Shaping a minibinder for a mostly uncharged helical surface

A surface made largely of leucine, valine, alanine, serine and threonine poses a problem of position. Nonpolar side chains can rest on it in many ways, and there are few charges to favor one arrangement, so a binder must rely heavily on shape and well-placed hydrogen bonds. Our site belongs to a Dacrymycetaceae member of the family of membrane-associated proteins in eicosanoid and glutathione metabolism.

Target sequence: MPIELPEKYPLVIAAATSTVFLNVYQYLNVRNHRRASGIKYPQLYAEQAEVAKNPLALKFNCAQRAHQNTLESISYVLMMGFVTGLKYPVTSASLLTAWILGRVSYTYYYSKGDPTKRGFSLFNTALTGLMLTSVASAGQLVYELYK

Starting minibinder, 66 residues: SLSDADRADYGPLTSVVAFFAEFADDDDGDVFLFVAVGGVGYADPDADDVIEEMIDAYESVRRRRQ

Here is the predicted structure of the unmutated complex.
């Protein structure tokens, strides 16, 4: 029996595609903080000595860390979102959207140089929800294959 | 109101809403609730009972956490 996309699967596609805007935002955020801090390519992060004498270098490091953390997880988030969406498209779109909003919020406040936790539990809880729902969705699809 | 089959499709979403109420910071759980309610309302405009169930589940867990 072929796997068919649920009627509401376009909601999953829309949520997943909005990561384009997340990536553009984080790219521009890092670029702007690099310009303001004076930290030059090819440095990925300012060194401790640079942070000690330039408060803007801390903000640059925070902006860069927020972007790098997104890059470390986005492939898994997208995979889990597409898998969850095969059975639970509104649940998947909601979790993907929450993850993205949490990343934006966290990036915004963290790159101000204050390691605020705004959005932190939003994207982490969304990630855990995606893990659980994607395993459940995949298991259900395999069960349907053999019944 | 939704069919029994459509209602079953939203069971996991209600469970996820309760999960956010349990484990997310209050502000972040509130954001997820609004995202989930908006998603259901957009996808199924006649799903008021599902929305009510999600809100009740969220508030019940939040009350218990105190």
């Amino acid at each position: 029996m072929p796997i068919e996309l649920p009627e509401k699967y376009p909601l999953v596609i829309a949520a997943a595609t909005s990561t384009v805007f997340l990536n553009v935002y984080q790219y521009l955020n890092v670029r702007n903080h690099r310009r303001a801090s004076g930290i030059k390519y090819p440095q990925l992060y300012a060194e401790q000595a640079e942070v000690a004498k330039n408060p803007l270098a801390l903000k640059f490091n925070c902006a860069q860390r927020a972007h790098q953390n997104t890059l470390e997880s986005i492939s898994y988030v997208l995979m889990m979102g597409f898998v969850t969406g095969l059975k639970y498209p509104v649940t998947s779109a909601s979790l993907l959207t929450a993850w993205i909003l949490g990343r934006v919020s966290y990036t915004y406040y963290y790159s101000k140089g204050d390691p605020t936790k705004r959005g932190f539990s939003l994207f982490n809880t969304a990630l855990t929800g995606l893990m659980l729902t994607s395993v459940a969705s995949a298991g259900q699809l395999v069960y349907e294959l053999y019944k | 109101s939704l069919s029994d089959a459509d209602r079953a499709d939203y069971g996991p979403l209600t469970s996820v809403v309760a999960f956010f109420a349990e484990f997310a910071d209050d502000d972040d759980g509130d954001v997820f609730l609004f995202v989930a309610v908006g998603g259901v309302g957009y996808a199924d405009p006649d799903a008021d009972d599902v929305i009510e169930e999600m809100i009740d589940a969220y508030e019940s867990v939040r009350r218990r956490r105190q």

The binder meets the target with its first two helices and the adjoining loops. Each mutant is made from the best design so far and compared with it. All structures and effects on binding described here come from computational prediction, not from laboratory measurement.

1. The D56E change is predicted to help binding. Binder residue 56 lies in the third helix, and neither aspartate nor glutamate makes a lasting contact with the target. The side chain keeps its charge and gains one methylene. Glutamate generally suits a helix better, so it may steady the fold, but the contacts do not explain the gain. Glu56 is carried forward.

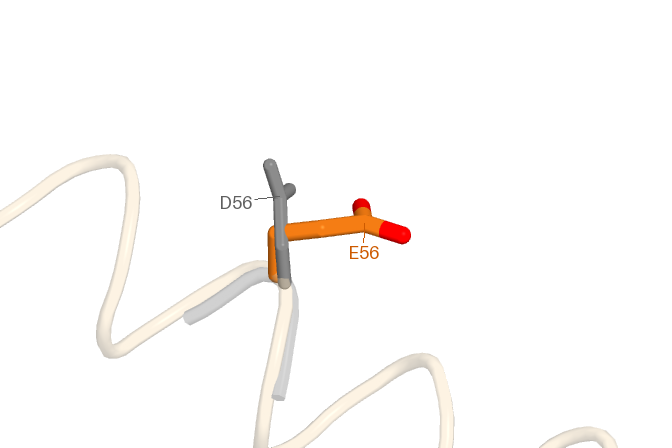
D56E, with the old side chain in gray and the new one in orange; target residues, blue in the close-ups, are too distant to appear here. Throughout, dashed lines are the polar contacts of just the one model drawn; only those that persist from model to model count as bonds in the text.

2. When G39K is modeled, the complex is strongly destabilized. Gly39, in the binder's second helix, only grazes target Val90, and with lysine there the binder has no reliable placement. A long, charged side chain probably fits poorly so near a nonpolar valine. The lysine is not kept.

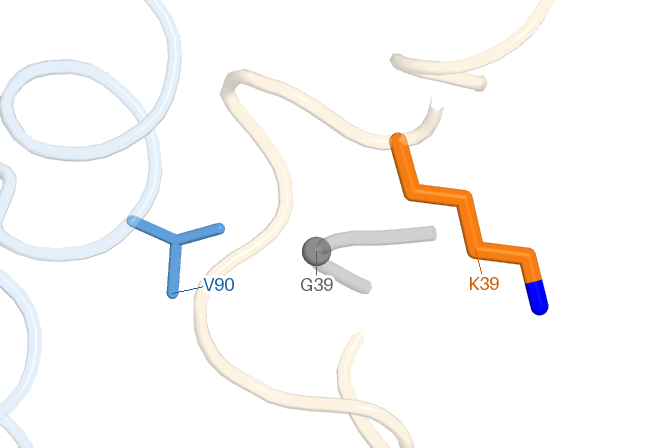
G39K, shown with target Val90.

3. Predicted affinity for the F19L mutant goes down sharply. Phe19, in the binder's first helix, rests against target Thr125 and Thr128, whereas the mutant finds no convincing bound arrangement. Leucine is also hydrophobic, which suggests that these threonines need the reach and flat face of the ring. Phe19 stays.

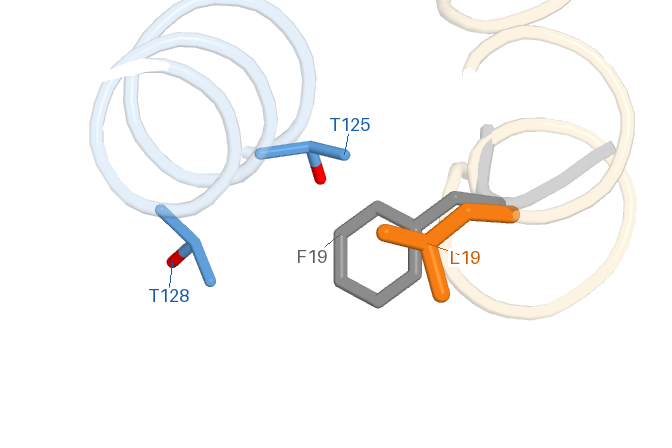
F19L, shown with target Thr125 and Thr128.

4. Versus the best design so far, Y10F is predicted to bind far worse. Tyr10 of the binder's first helix lies against target Val90. Phenylalanine removes only the hydroxyl, yet the docking becomes uncertain. The packing contact does not account for this, since the ring is still present. Tyr10 is retained.

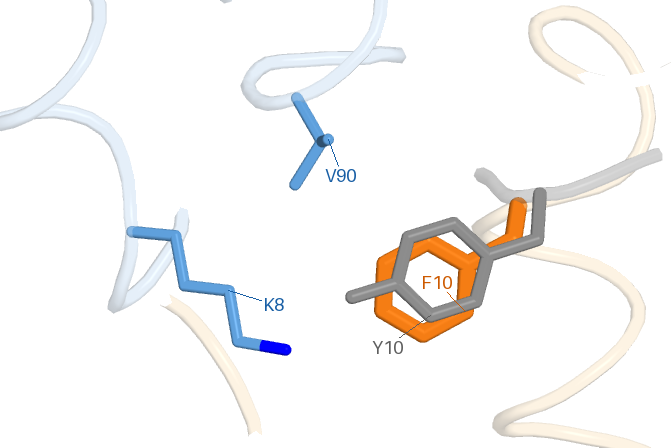
Y10F, shown with target Lys8 and Val90.

5. Against the best design so far, the A24D mutant loses heavily on predicted affinity. Ala24, in the loop between the binder's first two helices, sits against target Thr125, while aspartate merely brushes target Ser121. Binder Phe20 also loses its contact with target Leu95, and binder Asp25 loses its backbone hydrogen bond to Ser121. A carboxylate in place of a packed methyl group seems to unsettle its neighbors, and the change is dropped.

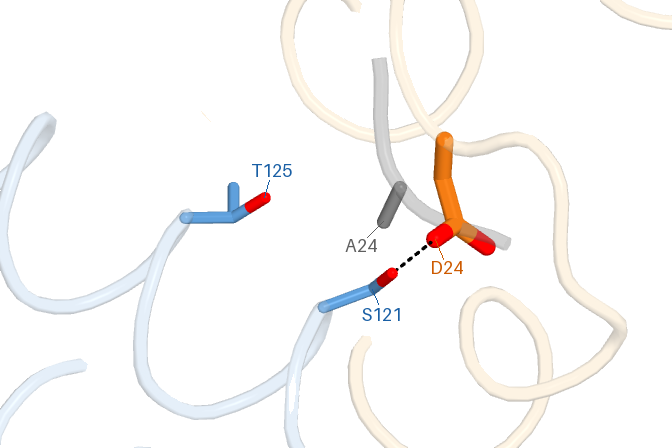
A24D, shown with target Ser121 and Thr125.

6. The D28P change is predicted to hurt binding severely. Asp28, early in the binder's second helix, touches target Gly119, Ser121 and Leu122. It forms hydrogen bonds to the backbone of the latter two and to the serine side chain. Proline has no side-chain group to accept these bonds, which probably explains why the mutant lacks a well-defined position on the target. Asp28 stays.

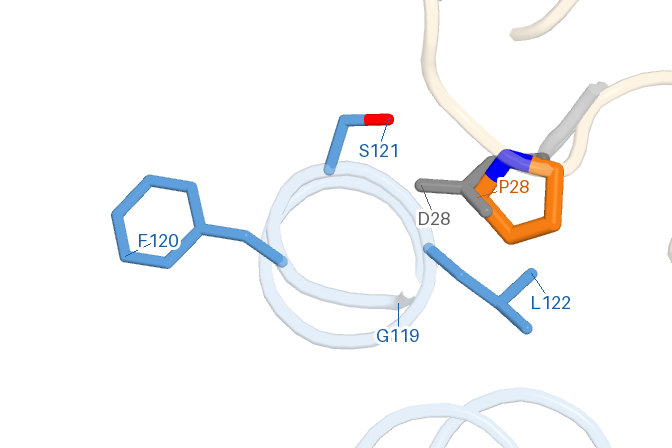
D28P, shown with target Gly119, Phe120, Ser121 and Leu122.

7. When D25N is modeled, the complex is greatly destabilized. Binder loop residue Asp25 leans on target Ser121 and hydrogen-bonds to it through its own backbone. With asparagine, the binder sits differently and residue 25 has no persistent partner. Asparagine could make the same backbone bond, so the negative charge may act indirectly, perhaps by shaping the loop. Asp25 is kept.

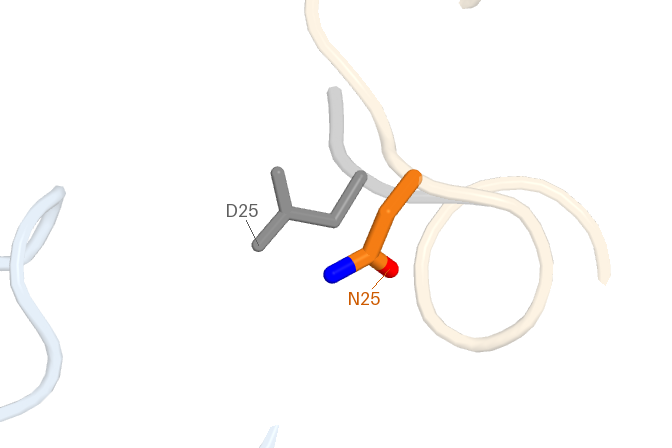
D25N, with no target residue near enough to be drawn.

8. Predicted affinity for the D6E mutant falls steeply. Asp6, in the binder's first helix, forms a salt bridge with target Lys8, but the glutamate version cannot be placed with confidence. Because the charge is unchanged, the extra methylene may put the carboxylate in a less useful position. The substitution that helps at position 56 is therefore rejected here.

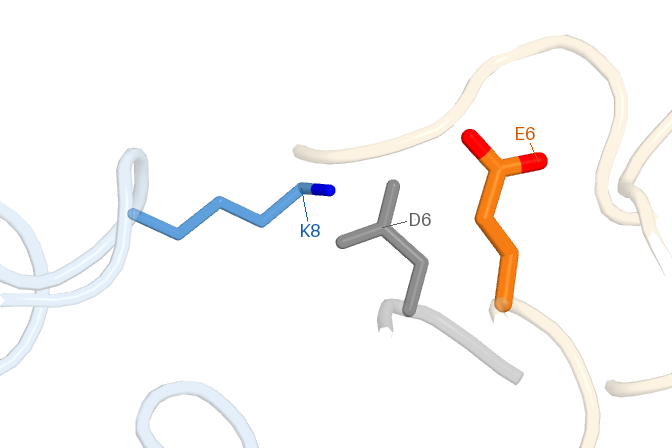
D6E, shown with target Lys8.

9. Compared with the best design so far, D25Y is expected to bind much worse. Where binder Asp25 provides packing and a backbone hydrogen bond to target Ser121, tyrosine yields no dependable complex. Both a similarly sized amide and a bulky ring do poorly here, pointing to the lost carboxylate as a likely common cause. Aspartate remains.

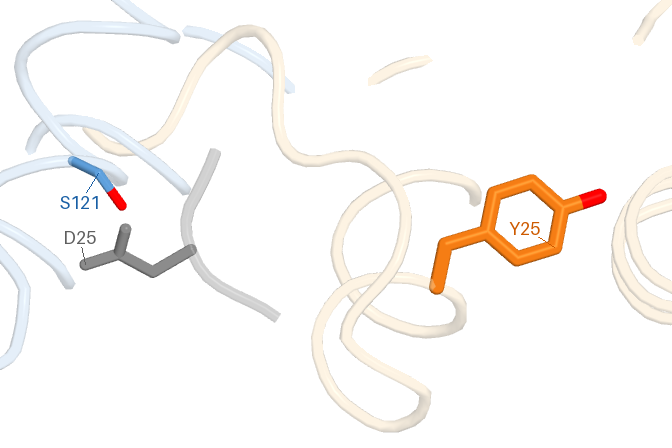
D25Y, shown with target Ser121.

10. Against the best design so far, the L13F mutant loses by a wide margin on computed affinity. Leu13, in the binder's first helix, packs against target Thr91 and makes a backbone hydrogen bond to it. Phenylalanine leaves the binding mode unresolved, possibly because a rigid ring cannot fit the space that leucine occupies. It is set aside.

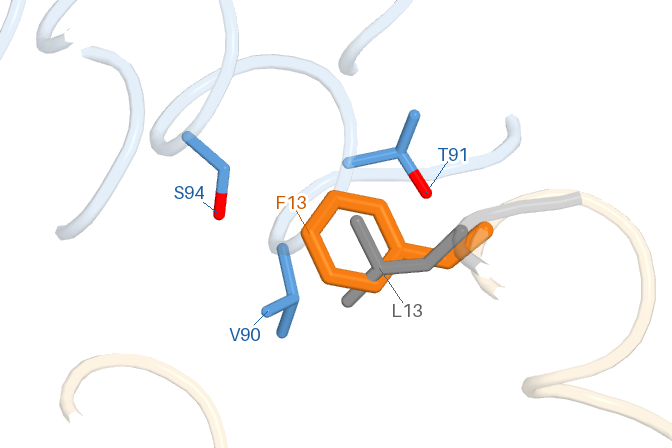
L13F, shown with target Val90, Thr91 and Ser94.

11. The F32D change badly hurts predicted binding. Phe32, in the binder's second helix, covers target Ser94, Leu95 and Ala98, and no credible docking emerges with aspartate. The likely cost is twofold: a broad nonpolar contact disappears, and a charged group would have to shed water to take its place. Phe32 is retained.

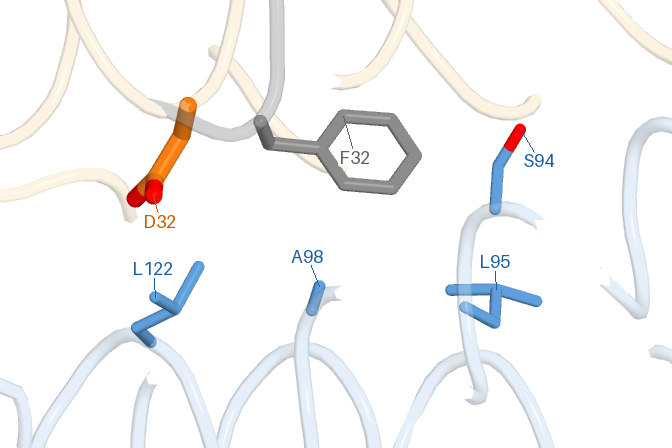
F32D, shown with target Ser94, Leu95, Ala98 and Leu122.

12. When G39A is modeled, the complex is stabilized. Binder Gly39 just reaches target Val90, while alanine lightly touches both Val90 and Ser94. Its methyl group may fill a small gap, and alanine also favors a helix more than glycine does. Taken with the lysine mutant, this suggests room for a small, uncharged addition. Ala39 joins Glu56 in the best design so far.

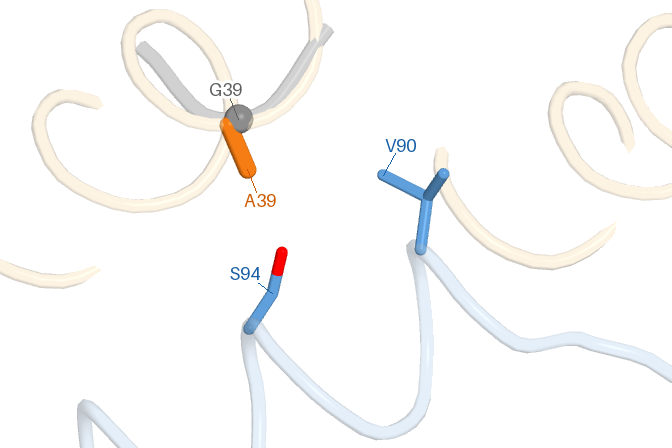
G39A, shown with target Val90 and Ser94.

13. Predicted affinity for the L13H mutant drops a long way. Binder Leu13 still rests on target Thr91 in the updated design, and histidine leaves the binder without a clear placement. Like phenylalanine, it substitutes a flat ring for a branched chain, and its polarity may add to the mismatch. Leu13 stays.

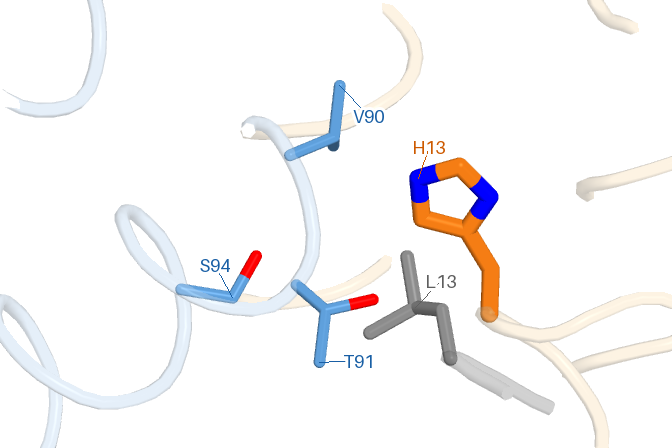
L13H, shown with target Val90, Thr91 and Ser94.

14. Versus the best design so far, Y42A is predicted to bind about equally well. Tyr42, near the end of the binder's second helix, contacts target Leu11, whereas alanine makes no consistent contact. The ring apparently contributes little, a reminder that a residue can touch the target without being essential. With no clear gain, Tyr42 is kept.

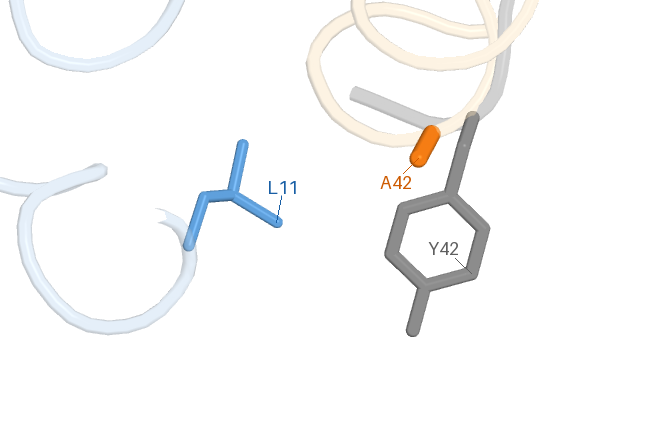
Y42A, shown with target Leu11.

15. Against the best design so far, the F20S mutant loses a great deal of predicted affinity. Phe20, in the binder's first helix, spans target Leu95, Thr125 and Ala126. Serine holds none of these contacts, the binder shifts, and its Asp25 no longer packs against target Ser121. The ring probably anchors the binder across two helical stretches of the target, and it stays.

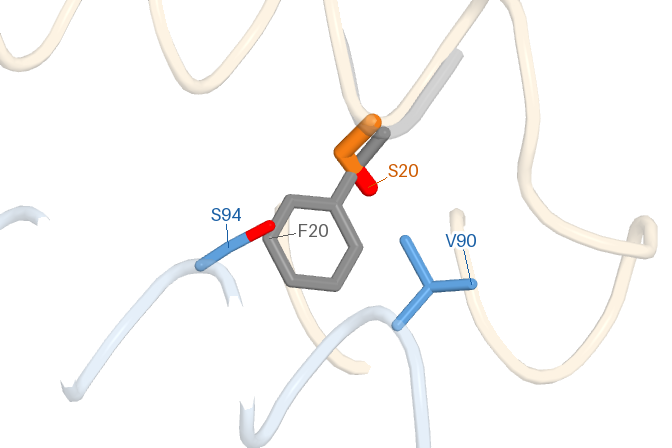
F20S, shown with target Val90 and Ser94.

16. The A43L change is expected to hurt binding greatly. Ala43 closes the binder's second helix and packs against target Lys8, which also forms a salt bridge with binder Asp44. With leucine, the bound arrangement is uncertain. The larger side chain may crowd the lysine and its acidic partners. Ala43 is retained.

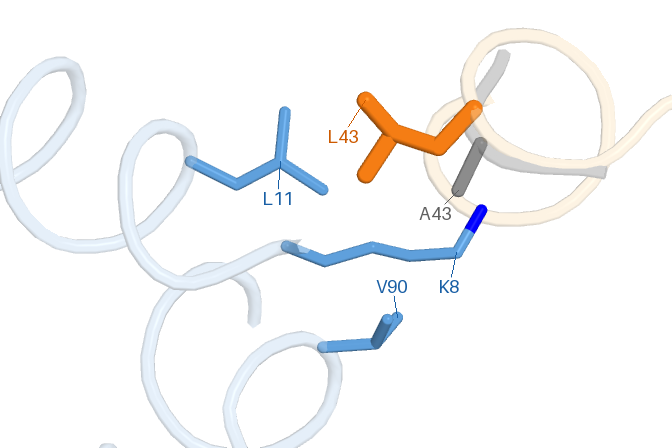
A43L, shown with target Lys8, Leu11 and Val90.

17. When L13I is modeled, the complex is severely destabilized. Binder Leu13 packs against target Thr91, but its isomer gives no trustworthy placement. Isoleucine branches closer to the backbone and suits helices somewhat less well. All three replacements suggest that this position depends on leucine's particular shape, beyond simple hydrophobicity, and leucine remains.

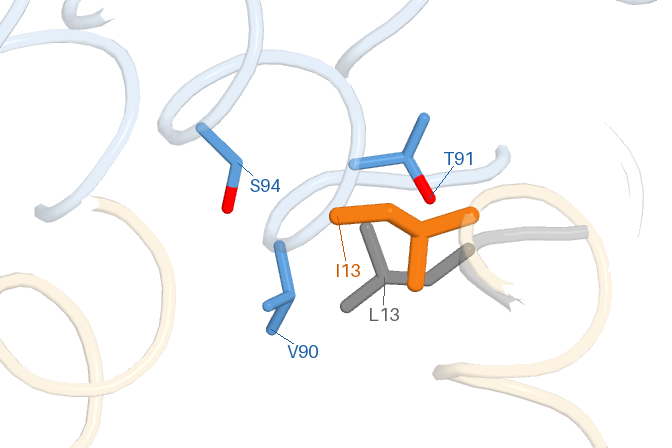
L13I, shown with target Val90, Thr91 and Ser94.

18. Predicted affinity for the P12L mutant goes up. Pro12, in the binder's first helix, contacts only target Tyr88. Leucine keeps that contact and also reaches target Thr91 and Thr133. The wider packing is a plausible source of the gain, and restoring a backbone amide hydrogen may help the helix too. Leu12 is carried forward.

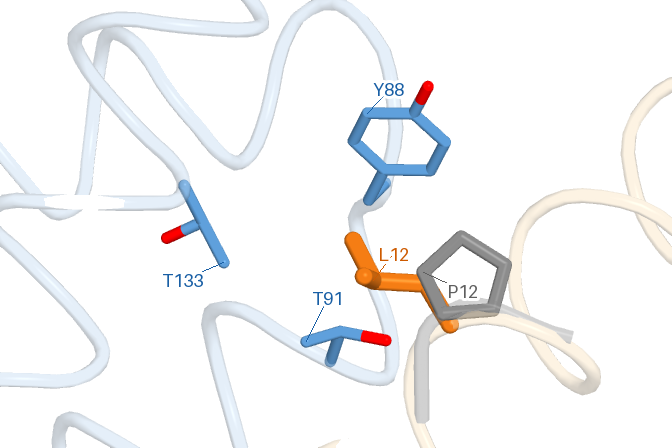
P12L, shown with target Tyr88, Thr91 and Thr133.

The best design overall is P12L+G39A+D56E. It is predicted to bind far better than the starting design, and its interface is modeled with confidence.

Final sequence: SLSDADRADYGLLTSVVAFFAEFADDDDGDVFLFVAVGAVGYADPDADDVIEEMIEAYESVRRRRQ

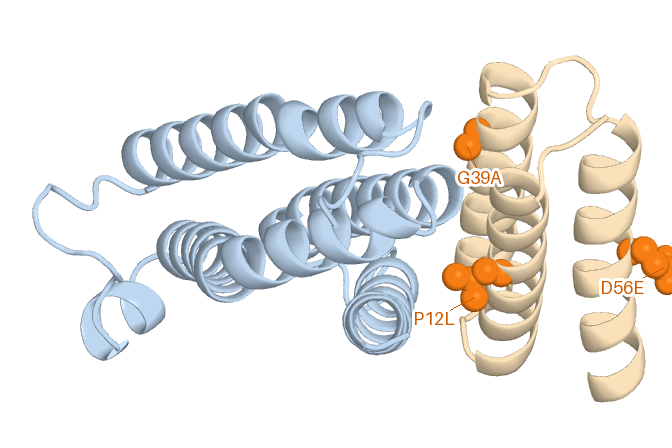
The whole final complex, with the target in pale blue, the binder in pale orange and the side chains changed by P12L+G39A+D56E as orange spheres.

For this target, the predictions favor a nonpolar core built on three binder phenylalanines: Phe19 against target Thr125 and Thr128, Phe20 across target Leu95, Thr125 and Ala126, and Phe32 over target Ser94, Leu95 and Ala98. Around target Tyr88, Val90 and Thr91, they favor tyrosine at binder position 10 and leucines at 12 and 13. Small alanines suit binder positions 39 and 43, and glutamate is preferred at 56, away from the interface. The ring at binder position 42 appears dispensable.

At the edges of this core, the predictions favor aspartates, with binder Asp6 paired to target Lys8, and binder Asp25 and Asp28 gathered around target Ser121. They argue against shrinking the core rings, putting charge at binder positions 24, 32 or 39, adding bulk at 43, or removing the carboxylates at 25 and 28. Even conservative changes at binder positions 6, 10 and 13 carry large predicted costs, so exact side-chain shape seems to matter here as much as chemical class.